A nanobody against a Comamonadaceae single-stranded DNA-binding protein

The binder covered a surface of strands and neighboring loops on a single-stranded DNA-binding protein from Comamonadaceae, where aromatic and aliphatic side chains lay among charged ones. All structures and changes in binding described here were computed, and none was measured.

Target sequence: MIDALISGRIRGAVTVRTSKNGKPFAAWRIATTDKNGDGVLCSCIAFSTTAIDAVQRLSDGDSLAVSGEAAINAWQGNDGLQRQGLDVLAHAVLTAYHLGRKRKGSEPPQDDREGGAT

Starting nanobody: DVQLVESGGGLVQPGGSLRLSCAASGRTFRTILMGWFRQAPGKAREFVVAISRGGVTYDAVSLEGRFTISRDNAKNTVYLQINSLRPEDTAVYYCASISFRRRDGETIEELADYWGQGTLVTVSS

Computed backbone of the complex, before any changes:
């Protein structure tokens, strides 16, 4: 069993879906690199509410880290090409929000107050 | 060379118990998530429960914890223990591997890559 901490950037859309009789889940991909600089694509899924809430706020290209169970796998892409990467069942998601807080020790004014773009 | 074979279905009385097995071959058992689904007569196939390789389980909300999934990684086998059986549990039960690579499905059922042939569970009144 592989437990992993993986950091990288969202590739493509983050989707949140609901099974008819099951719990909601989120699905997304992470583009990252191994120590040799070779690209690694991670296919991620999450069932925890906290992880879903964190990741569904992200868009293509956003930075994140995930922790979870990983497996090495091969799959056929929508274009028919064979690919190899990681399947990750994410238990926790750490987002750029944790790094993007604007002011240390101050309360962020997030209400609609005109000109609050940052 | 990917196969999932369910067994253990049969006729049981209400309140009884049954244990289903799913033998996986090839790379199917190496997927990170294995699950059980069921299809009652005249209904759509529905999610029952799933288990990760690490043993973390995900149950359907409507099943009230009566269904317990387990896996034996050495035997490439997933089990479903069904307790306190009710007539509404009558269905064909399917084992499936769940792929994270497919993005075109709207439900967990549509993410499943490989399905077994199913095993029938009948709960007589």
């Amino acid at each position: 069993m592989i437990d992993a901490l993986i950091s990288g950037r969202i590739r493509g859309a983050v989707t949140v879906r609901t099974s008819k009789n099951g719990k909601p889940f989120a699905a997304w991909r992470i583009a990252t690199t191994d120590k040799n600089g070779d690209g690694v694509l991670c296919s991620c899924i999450a069932f925890s509410t906290t992880a879903i809430d964190a990741v569904q706020r992200l868009s293509d290209g956003d930075s994140l880290a995930v922790s979870g169970e990983a497996a090495i796998n091969a799959w056929q892409g929508n274009d028919g090409l064979q690919r190899q990467g990681l399947d990750v069942l994410a238990h926790a998601v750490l987002t750029a929000y944790h790094l993007g807080r604007k002011r240390k020790g101050s309360e962020p004014p997030q209400d609609d107050r005109e000109g609050g773009a940052t | 060379d990917v196969q999932l074979v369910e067994s253990g279905g049969g006729l049981v009385q209400p309140g009884g118990s049954l244990r289903l097995s799913c033998a996986a071959s090839g790379r199917t058992f190496r997927t990170i998530l294995m699950g059980w689904f069921r299809q009652a007569p005249g209904k759509a196939r529905e999610f029952v429960v799933a288990i990760s390789r690490g043993g973390v389980t995900y149950d359907a909300v409507s099943l009230e914890g009566r269904f317990t999934i387990s896996r034996d990684n050495a035997k490439n086998t997933v089990y479903l223990q069904i307790n306190s059986l009710r007539p509404e549990d009558t269905a064909v039960y399917y084992c499936a591997s769940i792929s994270f690579r497919r993005r075109d499905g709207e439900t967990i059922e549509e993410l499943a890559d490989y399905w077994g042939q199913g095993t029938l569970v009948t709960v007589s009144s």

Residues are numbered sequentially along each chain, without an antibody numbering scheme. Every mutation was made in the nanobody, and each trial was built on and compared with the best design so far, called the reference.

Trial 1 made p.Tyr58Leu/p.Leu111Gly. Tyr58, in CDR2, lay against target Phe47 and Leu89, while Leu111, in CDR3, touched target Phe25. Predicted binding was much weaker, and no reliable pose emerged. Shrinking both side chains probably removed cover from the target's hydrophobic surface, though their separate effects were unknown.

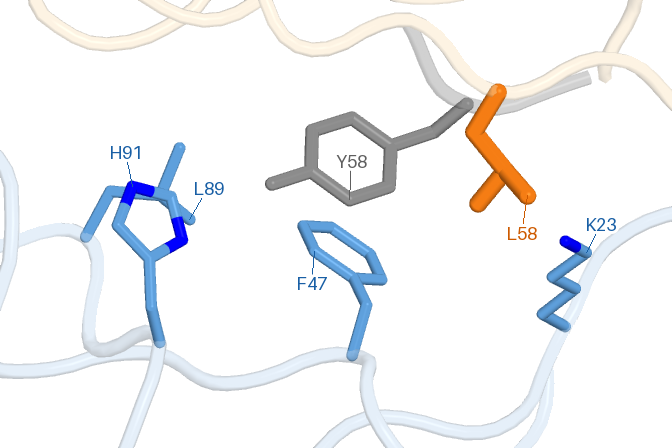
p.Tyr58Leu on the earlier design's pose near target Phe47 and Leu89, with the old side chain gray, the new one orange and target residues blue. In every panel, a dashed line is a polar contact in that particular model; some don't hold up in repeat predictions, and the text doesn't count them.

In trial 2, p.Leu33Arg replaced a CDR1 leucine that rested on target Phe47. The mutation was predicted to destabilize the complex severely, and the binder could not be placed with confidence. Burying a charge in this nonpolar patch was a likely cost.

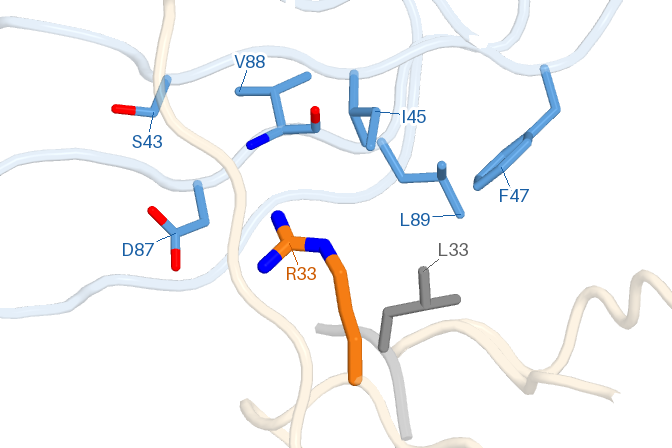
p.Leu33Arg laid onto the earlier pose, near target Ile45, Phe47 and Leu89.

Trial 3 tested p.Arg103Phe in CDR3, where the arginine sat close to the like charge of target Arg29. Predicted binding was stronger, and this became the reference. Phe103 packed against target Ala27, Trp28, Arg29 and Ser43, although binder Leu33 lost touch with target Phe47. The swap plausibly traded repulsion for useful packing.

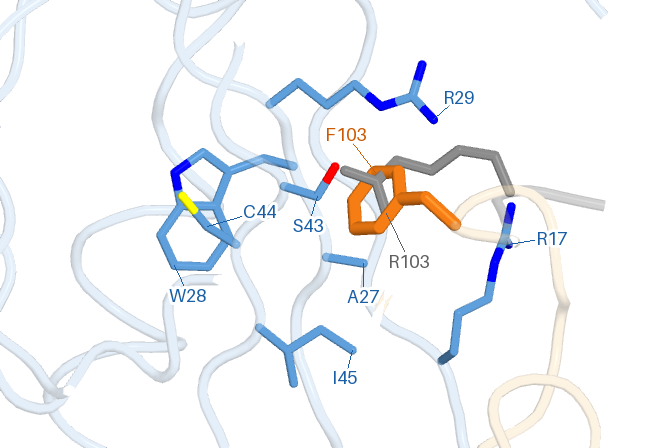
p.Arg103Phe with target Ala27, Trp28, Arg29 and Ser43.

Trial 4 combined p.Phe100Tyr/p.Arg101Gly/p.Thr107Ser, all in CDR3. Phe100 had packed on target Ser43, Ile45, Asp87 and Val88, Arg101 had leaned on target Trp75, and Thr107 had only grazed the surface. The set was predicted to stabilize the complex and was carried forward.

In a shifted pose, Tyr100 hydrogen-bonded to the backbone of target Glu69 and packed on Ala70, Ala71 and Asp87. The backbone of Gly101 bonded to target Asp87, while Ser107 stayed peripheral. Binder Phe103 now lay over target Ser43, Cys44 and Ile45, and the binder's framework Phe47 gained a backbone bond with target Asn21. The new hydroxyl and flexible glycine may have allowed this seating, but neither was isolated.

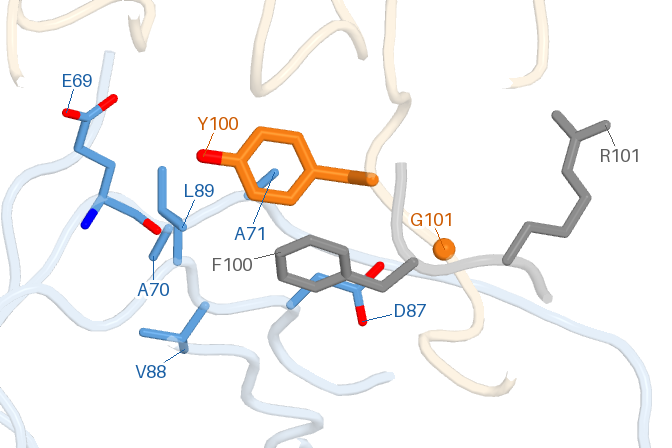
p.Phe100Tyr/p.Arg101Gly near target Glu69, Ala70, Ala71 and Asp87, with the old binder laid onto the new pose.

Trial 5 introduced p.Gly101Arg/p.Phe103Met, changing the glycine bonded to target Asp87 and the ring covering target Ser43 through Ile45. Predicted binding weakened sharply. The pose moved again, with Arg101 back on target Trp75 and Met103 against target Ala27, Trp28, Arg29 and Ser43. Binder Phe47 lost its bond to target Asn21. Together, the mutations seemed to undo the seating gained in trial 4.

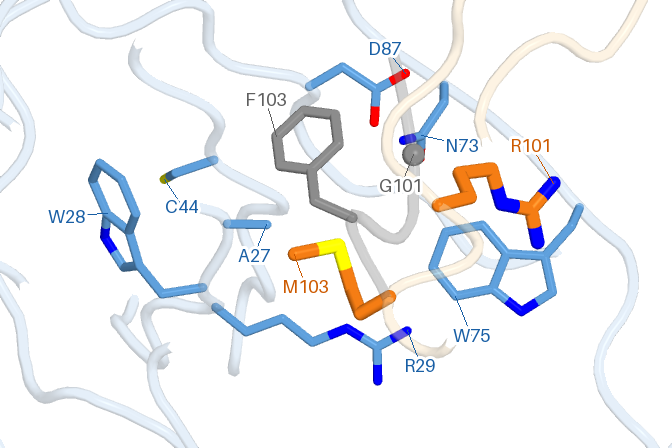
p.Gly101Arg/p.Phe103Met near target Ala27, Arg29, Trp75 and Asp87, with the old binder laid onto the new pose.

Trial 6 made p.Ile32Ala/p.Ala112Phe. Ile32, in CDR1, by then only brushed target Ile45 and Leu89, and Ala112, in CDR3, had no steady target contact. The pair was predicted to stabilize the complex and joined the reference. Ala32 barely reached target Leu89, and Phe112 made no lasting contact. Elsewhere, binder Leu111 gained target Ile45 and binder Phe103 lost target Ser43. The contacts offered no clear explanation.

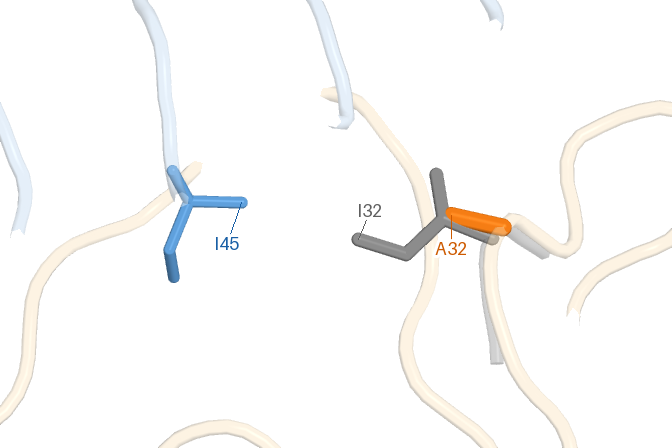
p.Ile32Ala beside target Ile45.

In trial 7, p.Ile98Leu altered a CDR3 residue that just grazed target Phe47. Predicted binding became stronger, so the leucine was kept. It too scarcely touched that ring, but binder Tyr58 gained packing on target His91 and binder Phe103 regained target Ser43, while binder Ile108 left target Lys23. Moving the side chain's branch point may have helped the loops settle.

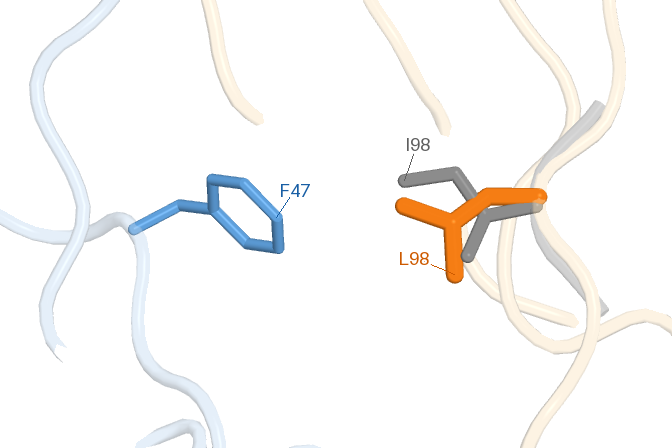
p.Ile98Leu beside target Phe47.

Trial 8 brought together p.Tyr58Lys/p.Gly101Arg/p.Phe103Asn. Tyr58 packed on target Lys23, Phe47, Ser48 and His91 and hydrogen-bonded to the histidine. Gly101 bonded to target Asp87, and Phe103 covered target Ser43 through Ile45, Asp87 and Val88. Predicted binding was far weaker, with no trustworthy pose. Losing both rings and putting a lysine near target Lys23 could each have contributed, as could giving up the glycine.

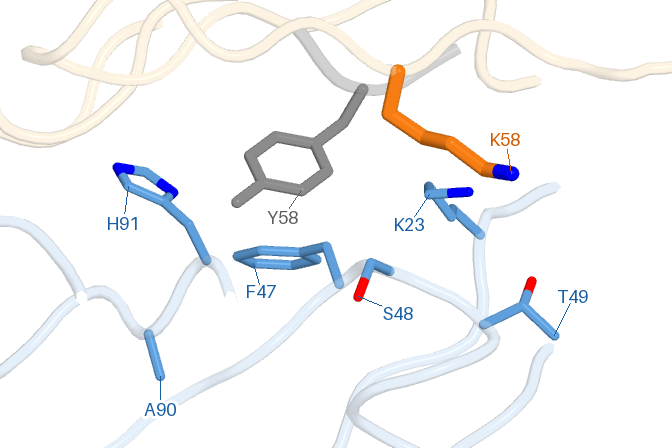
p.Tyr58Lys laid onto the earlier pose, near target Lys23, Phe47, Ser48 and His91.

Trial 9 tested p.Ser52Tyr, at a CDR2 serine hydrogen-bonded to target Glu69. It was predicted to destabilize the complex greatly. Tyr52 packed on target Phe47, Glu69, Leu89 and His91 and bonded to the backbone of Ala90. However, the serine's bond was gone, binder Arg53 lost its backbone bond to target Glu69, and binder Tyr58 lost target His91. The large ring apparently made its contacts at its neighbors' expense.

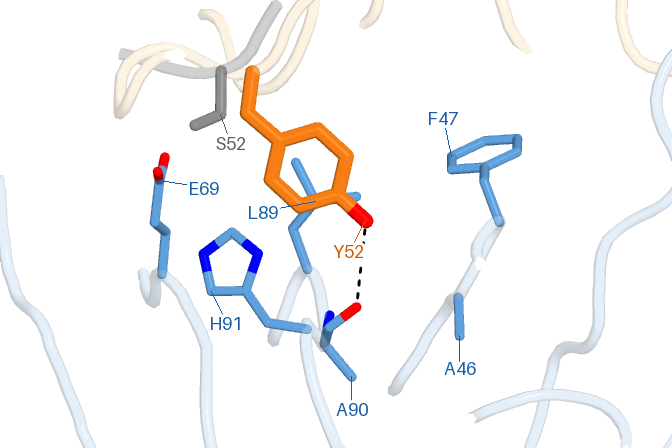
p.Ser52Tyr among target Phe47, Glu69, Leu89, Ala90 and His91.

Trial 10 paired p.Phe103Ile/p.Leu111Gln. Phe103 lay across the target strands around Ile45 and Val88, and Leu111 touched target Phe25, Ile45 and Phe47. Predicted binding was weaker. Ile103 reached only target Ala27 and Gln111 only target Phe25, while binder Tyr100 and Gly101 lost their bonds to target Glu69 and Asp87. A smaller side chain and a more polar one probably covered the hydrophobic patch less well.

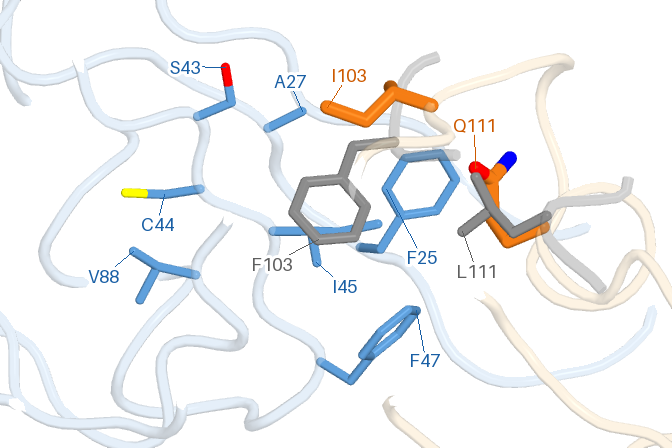
p.Phe103Ile/p.Leu111Gln with target Phe25, Ala27, Ile45 and Phe47.

Trial 11 made p.Arg30Tyr/p.Glu106Gln/p.Ser107Leu. Arg30, in CDR1, formed a salt bridge with target Asp87 and bonded to the backbone of target Ile72. In CDR3, Glu106 paired with target Arg17, and Ser107 skimmed target Ser19 and Phe25. A large destabilization of the complex was predicted. None of the new residues held a steady target contact, and a new salt bridge from binder Asp104 to target Arg29 did not compensate. The lost charge pairs were a plausible cause, though the leucine may also have mattered.

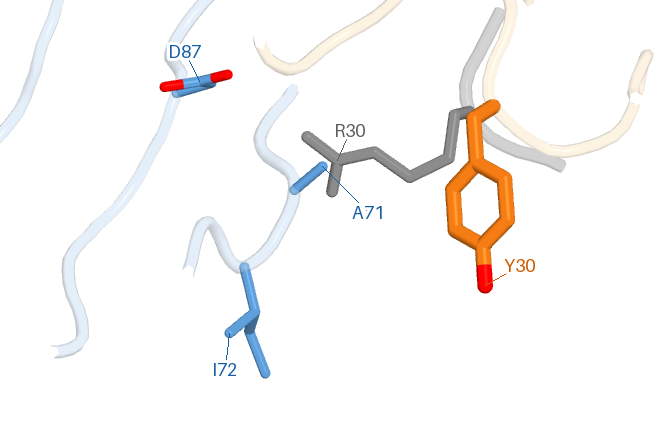
p.Arg30Tyr near target Ala71, Ile72 and Asp87.

Trial 12 changed that lightly touching serine alone, with p.Ser107Phe. Predicted binding was much weaker, and no dependable pose was found. Serine and threonine had both been accommodated here, so the loop may have lacked room for a bulky hydrophobic group.

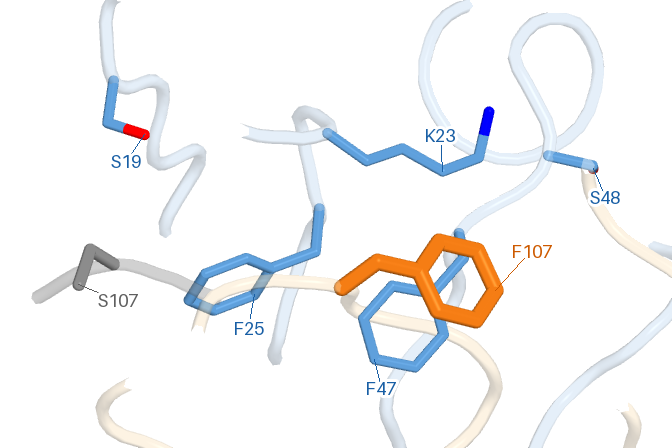
p.Ser107Phe laid onto the earlier pose, near target Ser19, Lys23 and Phe25.

Trial 13 combined p.Arg30Ser/p.Thr31Ile/p.Arg53Gly. Arg30 held target Asp87 and Ile72, and its neighbor Thr31 had no steady contact. Arg53, in CDR2, packed on target Met1 and bonded through its backbone to target Glu69. The combination was predicted to destabilize the complex. Gly53 kept the backbone bond but lost Met1, neither Ser30 nor Ile31 engaged the target, and binder Tyr58 lost its packing on target His91. Removing the Arg30 salt bridge was again a possible cause.

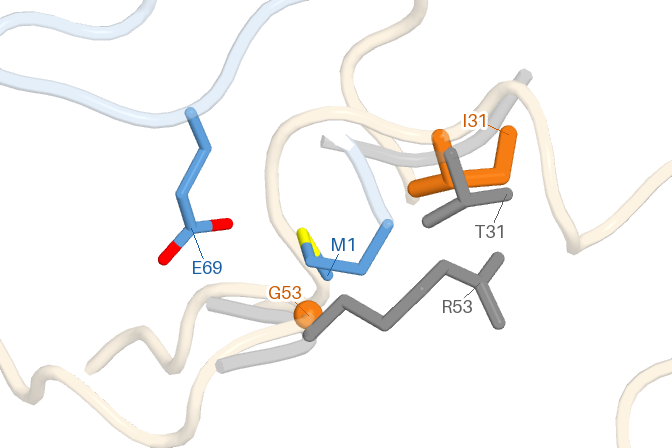
p.Thr31Ile/p.Arg53Gly with target Met1 and Glu69.

In trial 14, p.Gly101Asn added a side chain where only the backbone had bonded to target Asp87. Predicted binding weakened. Asn101 kept that bond, added others to the backbones of target Ser43 and Val88, and packed on Ile45 and Asp87. Meanwhile binder Phe103 picked up target Ala27, Trp28 and Arg29, binder Leu33 lost target Leu89, and binder Tyr58 lost packing on target Ser48 and His91. The extra bulk seemed to disturb the wider fit.

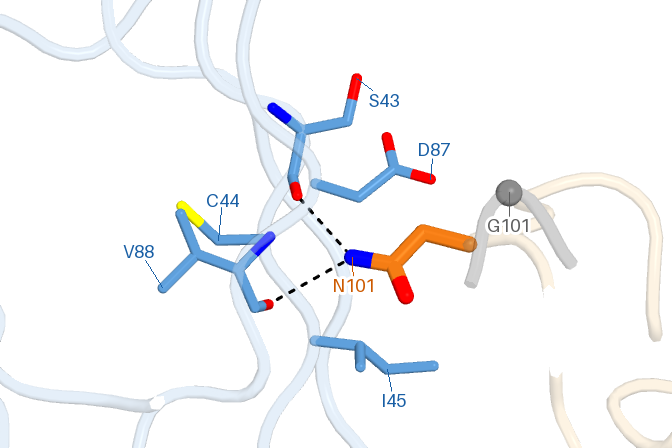
p.Gly101Asn among target Ser43, Ile45, Asp87 and Val88.

Trial 15 made p.Leu33Met/p.Val56Ile/p.Leu111Tyr. Leu33 touched target Phe47 and Leu89, Val56 in CDR2 touched target His91, and Leu111 touched target Phe25, Ile45 and Phe47. Predicted binding fell steeply. Ile56 kept its partner, but Met33 lost target Leu89 and Tyr111 lost target Phe47. Binder Tyr58 and Asp59 also let go of target Lys23. The replacements were all largely hydrophobic, suggesting that shape mattered too.

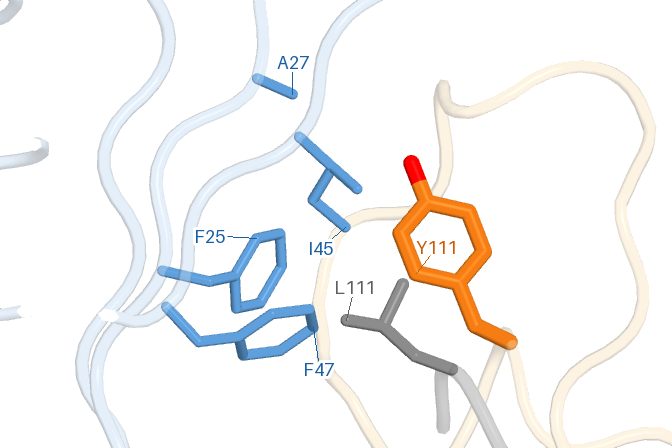
p.Leu111Tyr with target Phe25, Ile45 and Phe47.

The best design overall was the reference from trial 7, carrying p.Ile32Ala/p.Ile98Leu/p.Phe100Tyr/p.Arg101Gly/p.Arg103Phe/p.Thr107Ser/p.Ala112Phe. Its predicted binding was much stronger than that of the start, and its interface was modelled with confidence.

Final nanobody: DVQLVESGGGLVQPGGSLRLSCAASGRTFRTALMGWFRQAPGKAREFVVAISRGGVTYDAVSLEGRFTISRDNAKNTVYLQINSLRPEDTAVYYCASLSYGRFDGESIEELFDYWGQGTLVTVSS

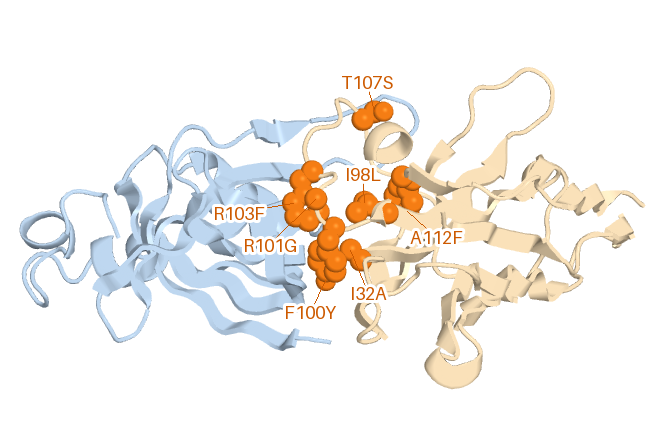
The whole final complex, with the target pale blue, the binder pale orange and side chains that differ from the start as orange spheres.

The predictions favored closely fitted hydrophobic cover over target Phe25, Ile45, Phe47 and Leu89, supplied by binder Leu33, Ile108 and Leu111. They favored aromatic rings at three binder positions: Phe103 over target Ser43 through Ile45, Tyr58 between target Lys23 and His91, and Tyr100 beside target Glu69 through Ala71. Around these, the preferred designs paired binder Arg30 with target Asp87 and binder Glu106 with target Arg17, and made backbone bonds to target Asn21, Lys23 and Glu69. Support for several of these preferences came only from combined mutations.

The predictions also favored small residues at binder Ser52, Gly101 and Ser107. They argued against positive charge at binder positions 33 and 103, and against larger side chains that gained contacts of their own while displacing those of their neighbors.